Biochemist: How does the starting design, a 64-residue minibinder, sit on its target, a nickel superoxide dismutase from Chloroflexota?

Target: MFNPLGWIKPQIALAHCDIPCGIYDPVSAKIAAQTVQKMTLRIQALERPGDGDAAGFADYANKIARYVEVKEQHAETCKHELAVLWADYGWPNTPDGFDLHGTFNAALKLAGQCKQNVDMAKCEELVATCDAIAAAFWATKGETYSDPLSTARYGA

Starting binder: GSAKFKRERKRFLRILKQIIQVFRDFGDEKEASIVESMYETVKKNPSAKVLSMMEGKFKKALFQ

Structural biologist: All structures and binding outcomes here are computed, not measured. The binder's first helix lays I19, V22, F23 and F26 along a largely hydrophobic strip that includes target L46, Y60, I64, A65 and V68. At one end, binder R11 and R14 form salt bridges with target E69 and E72, respectively. At the other, binder D28 pairs with target R48. From the third helix, binder L62 reaches target A61 and A65.

Biochemist: What do R11K, L62F and F63L do?

Structural biologist: This mutant is superior by the score and becomes the parent sequence. K11 stays against target E72 but loses the bridge to E69. F62 leaves target A65, keeps A61 and adds a backbone hydrogen bond to N62. L63 now covers target A65, whereas F63 had no lasting contact. The third helix may fit better, though no mutation can be credited alone.

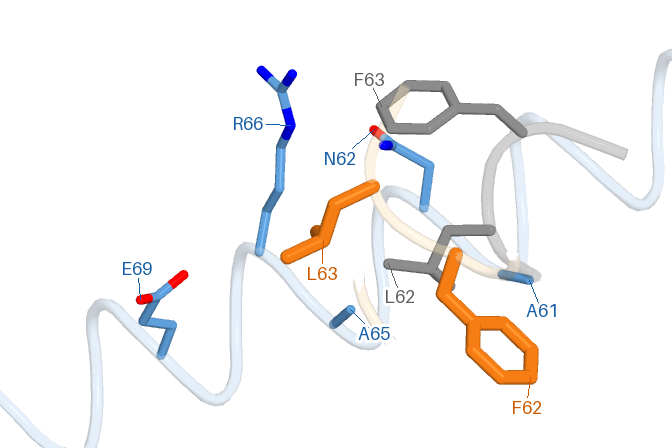
L62F and F63L near target A61, N62 and A65, with old side chains gray, new ones orange and target residues blue. Only one of the repeated predictions is pictured each time, with dashes for its possible hydrogen bonds; the text follows the consensus of the predictions, so the two can differ.

Biochemist: How about I15R with F26H?

Structural biologist: By the score, that is inferior. R15 adds salt bridges to target E69 and E72, which isoleucine simply rested against. H26 hydrogen-bonds to target Y60 but gives up phenylalanine's packing against L46 and Y60. The polar gains may not repay the lost nonpolar contact.

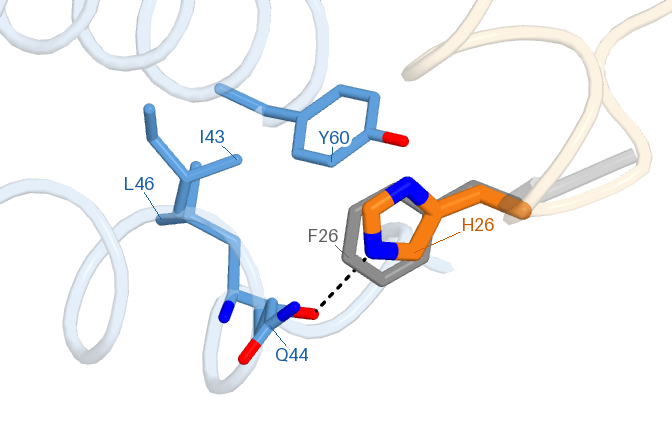
F26H beside target L46 and Y60.

Biochemist: And F23L with L63S?

Structural biologist: The score rates it far inferior. Binder position 23 moves from target A61 and I64 to F57 and Y60, and the small, polar S63 lets go of target A65. Both helices seem to lose useful packing.

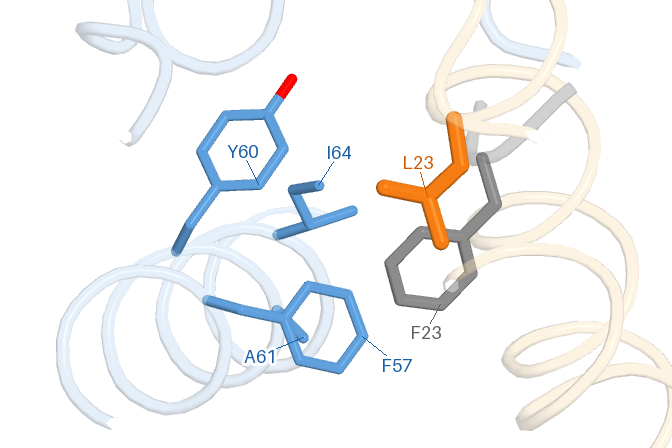
F23L among target F57, Y60, A61 and I64.

Biochemist: What happens with I19A and Q21K?

Structural biologist: The mutant is far inferior by the score and cannot be placed reliably. In the parent sequence, I19 meets target I64, A65 and V68, while Q21 has no consistent partner, so trimming the isoleucine is the likelier cause.

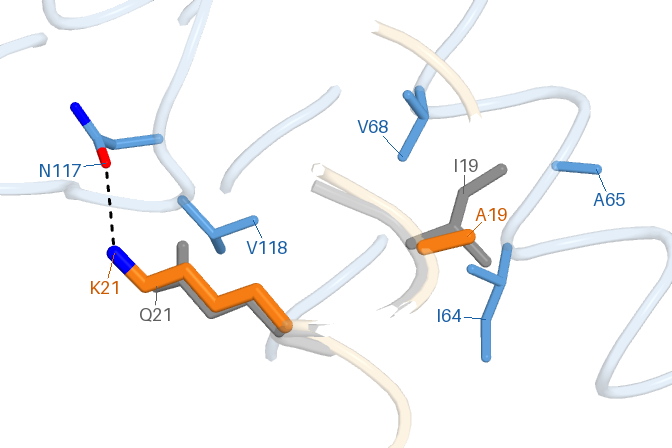
I19A and Q21K with target I64, A65, V68 and N117.

Biochemist: Take R14K, I19V and D28R.

Structural biologist: Far inferior by the score, with no dependable binding geometry. Loop residue D28 paired with target R48, so arginine there could be repelled. The other mutations shorten side chains that met target E72 and the hydrophobic strip.

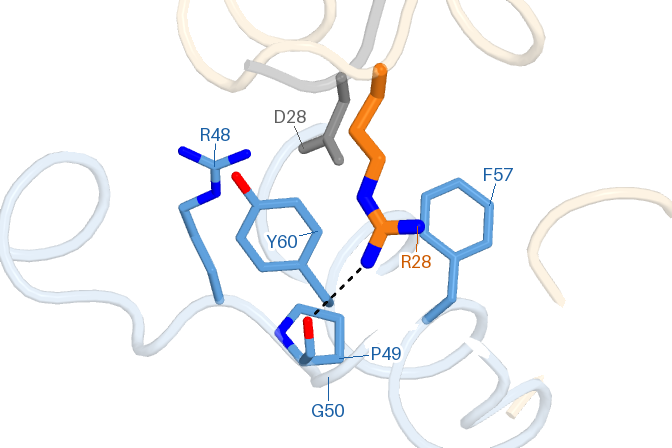
D28R near target R48, F57 and Y60.

Biochemist: What of E31N and Q64N?

Structural biologist: This pair is far superior by the score and joins the parent sequence. In the second helix, E31 leaned on target F57, which N31 only grazes. The binder's last residue brushes target N62 either way. Nearby, binder D28 loses its salt bridge to target R48, which gains a backbone hydrogen bond with binder G27. Binder F23 adds contact with target Y60, and binder F26 with target I64. The benefit may come indirectly, from how the loop and rings settle.

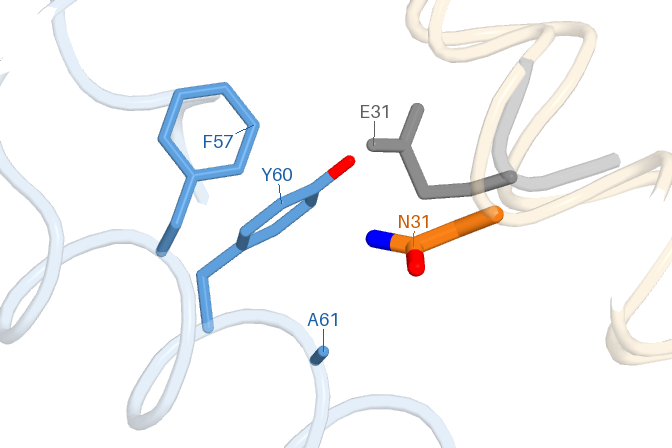
E31N beside target F57, Y60 and A61.

Biochemist: Where do I19M and N31W lead?

Structural biologist: To a far inferior score. M19 retains contact with target A65 and V68, and W31 rests on target F57. Target R48 trades its bond with binder G27 for the old bridge to binder D28, suggesting that the loop rearrangement is undone.

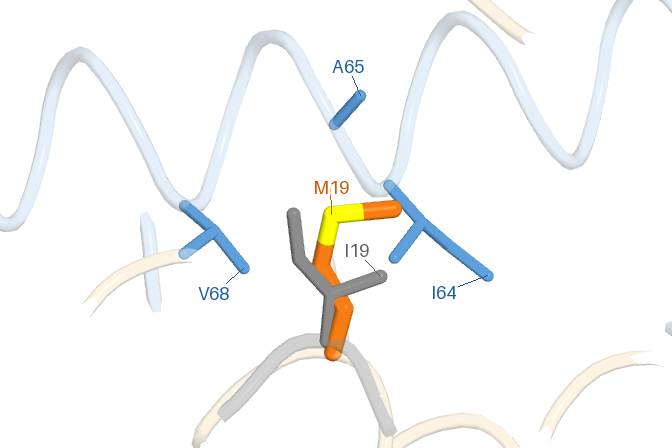
I19M facing target I64, A65 and V68.

Biochemist: And R14Q, I19Y and F26Y?

Structural biologist: They are far inferior by the score, and the binder's placement is uncertain. Glutamine removes the charge that paired with target E72, while the tyrosines may bring too much bulk and polarity to the strip.

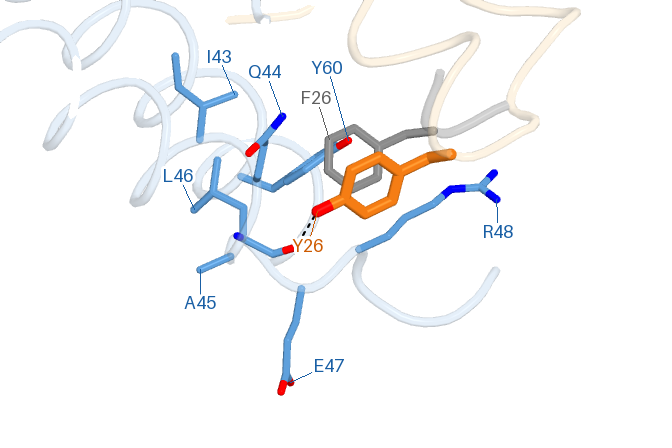
F26Y near target L46, R48 and Y60.

Biochemist: How do F26L, F62M and L63F fare?

Structural biologist: The score ranks them inferior. L26 keeps target L46 and Y60 but loses R48 and I64, perhaps for lack of the ring's reach. M62 adds target A65, and F63 exchanges target R66 for N62, so the cause may be shared.

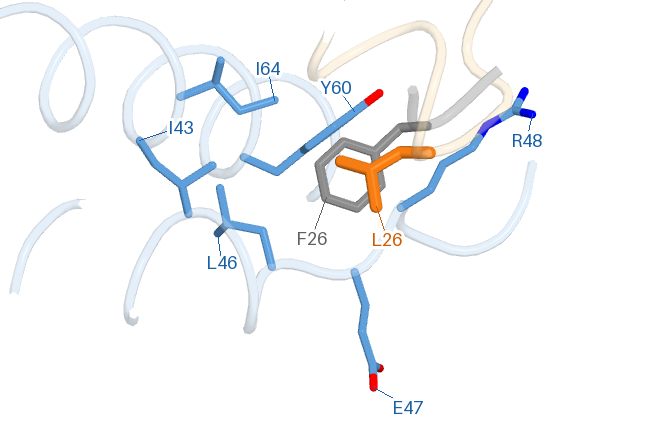
F26L with target L46, R48, Y60 and I64.

Biochemist: What about R7K with I15R?

Structural biologist: It is far inferior by the score. Binder position 7 has no stable contact before or after. R15 gains a salt bridge to target E72, while binder K11 loses touch with that glutamate. These contacts don't explain so large a drop.

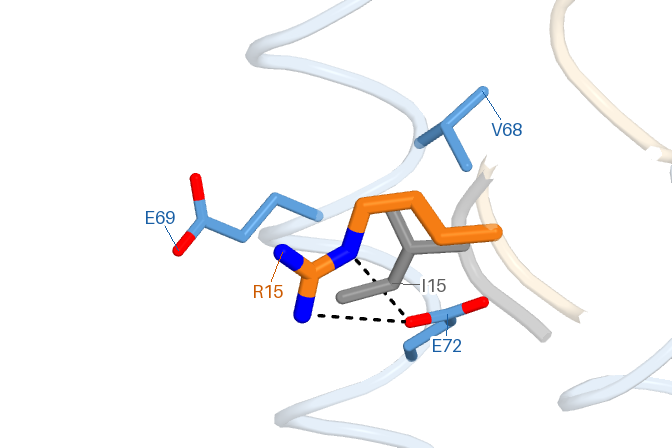
I15R beside target V68, E69 and E72.

Biochemist: And I15L with F62L?

Structural biologist: That mutant is inferior by the score. The binder shifts: position 15 moves from target E69 and E72 to A65 and V68, and position 62 from target A61 and N62 to A58. Side-chain shape apparently matters even when hydrophobicity is kept.

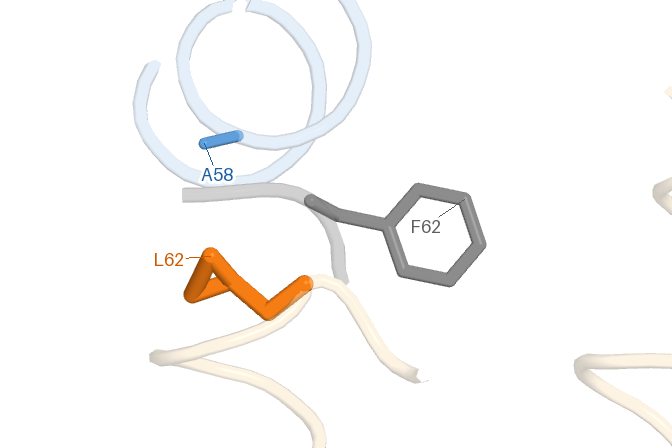
F62L near target A58, with the old binder overlaid on the new pose.

Biochemist: What comes of K11E and I19L?

Structural biologist: A far inferior score, without a trustworthy model of the complex. K11 lay against target E72, which could repel a glutamate. Leucine's different branching may also fit target A65 and V68 less well.

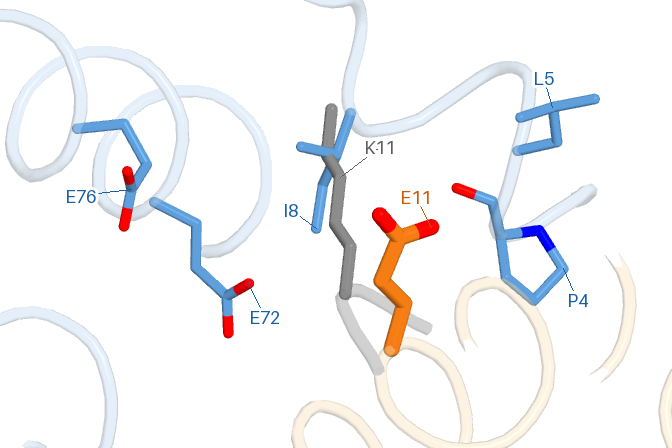
K11E near target E72 and E76.

Biochemist: Suppose I15R and F26H come with F58E.

Structural biologist: The combination is far inferior by the score, and its position is unresolved. F58, in the binder's third helix, covered target A65. Placing a charge against that methyl group plausibly compounds the other two mutations.

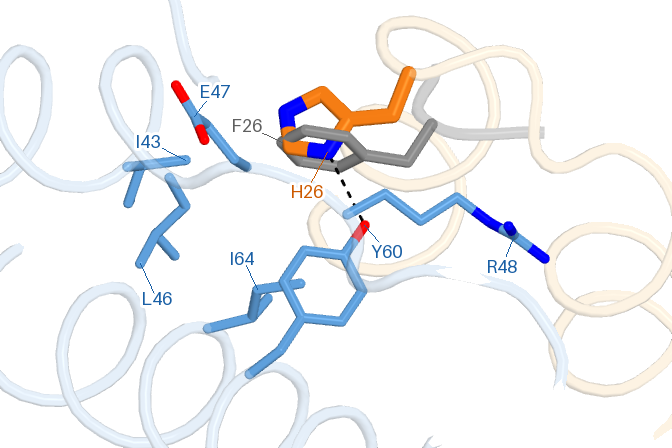
F26H among target L46, R48, Y60 and I64.

Biochemist: How about R14N, F58K and F62L?

Structural biologist: By the score it is far inferior, with no reliable arrangement. It removes the charge paired with target E72 and the rings against target A65 and A61. Any of those losses could matter.

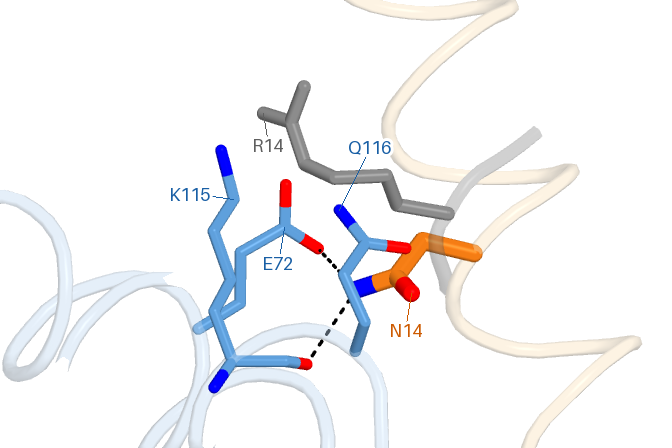
R14N beside target E72, K115 and Q116.

Biochemist: And R14K, F62Y and L63D?

Structural biologist: This mutant scores as far inferior, and its contacts cannot be assigned. Aspartate replaces a leucine that met target A65 and R66, probably a poor exchange despite the nearby positive charge. The shorter K14 or the hydroxyl of Y62 may contribute.

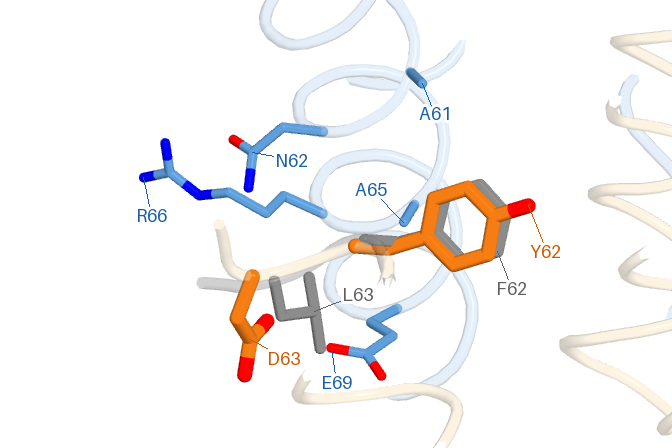
F62Y and L63D near target A61, N62, A65 and R66, with the mutant overlaid on the earlier pose.

Biochemist: What do K11R, F23M and L63M give?

Structural biologist: A result far inferior by the score. R11 still meets target E72, but M23 keeps only target A61, losing Y60 and I64. M63 merely skims the surface leucine covered, and binder G27 loses its bond to target R48. Flexible methionines may fill these sites poorly.

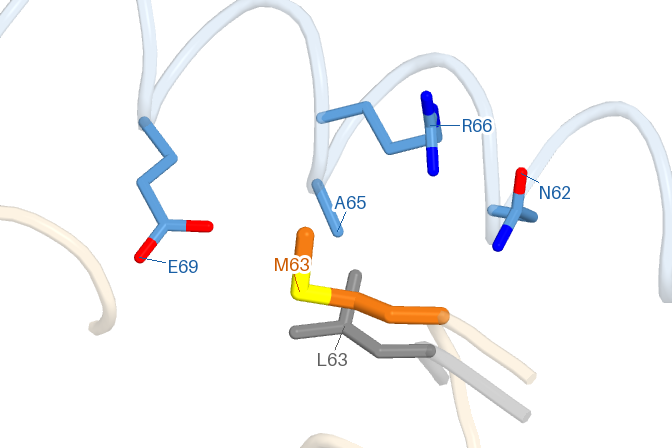
L63M near target N62, A65, R66 and E69.

Biochemist: Which design is best overall?

Structural biologist: The one carrying R11K, E31N, L62F, F63L and Q64N. It is far superior to the start by the score, with a confidently predicted interface.

Its sequence: GSAKFKRERKKFLRILKQIIQVFRDFGDEKNASIVESMYETVKKNPSAKVLSMMEGKFKKAFLN

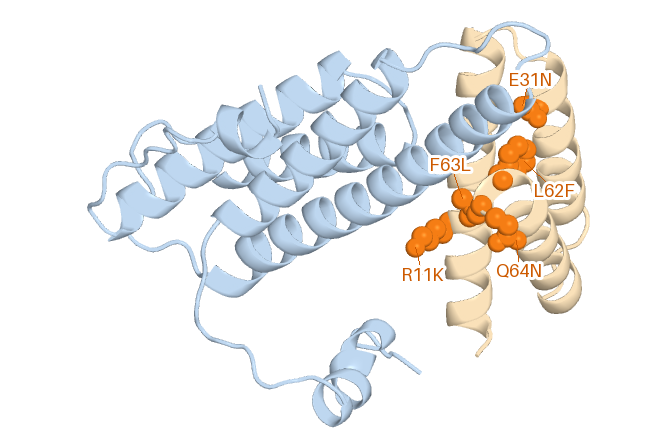
The final complex, with the target pale blue, the binder pale orange and side chains changed from the start as orange spheres.

Biochemist: So what does this target want from a binder?

Structural biologist: The mutations come in groups, so individual preferences are inferences. The predictions favor a closely fitted hydrophobic face: binder I19 against target A65 and V68, with phenylalanines at 23 and 26 around target Y60 and I64. In the third helix they favor F58, F62 and L63 over the target's A61 and A65 patch. Binder Q18 and V22 also carry contacts, though neither is varied.

Near target E72, the predictions favor binder R14, I15 and a positive residue at 11. At the other end they favor N31, introduced with N64, and a loop whose backbone bonds to target R48. They disfavor reshaping I19, replacing the interface phenylalanines, putting charges on the hydrophobic face, and swapping I15 for arginine to add salt bridges.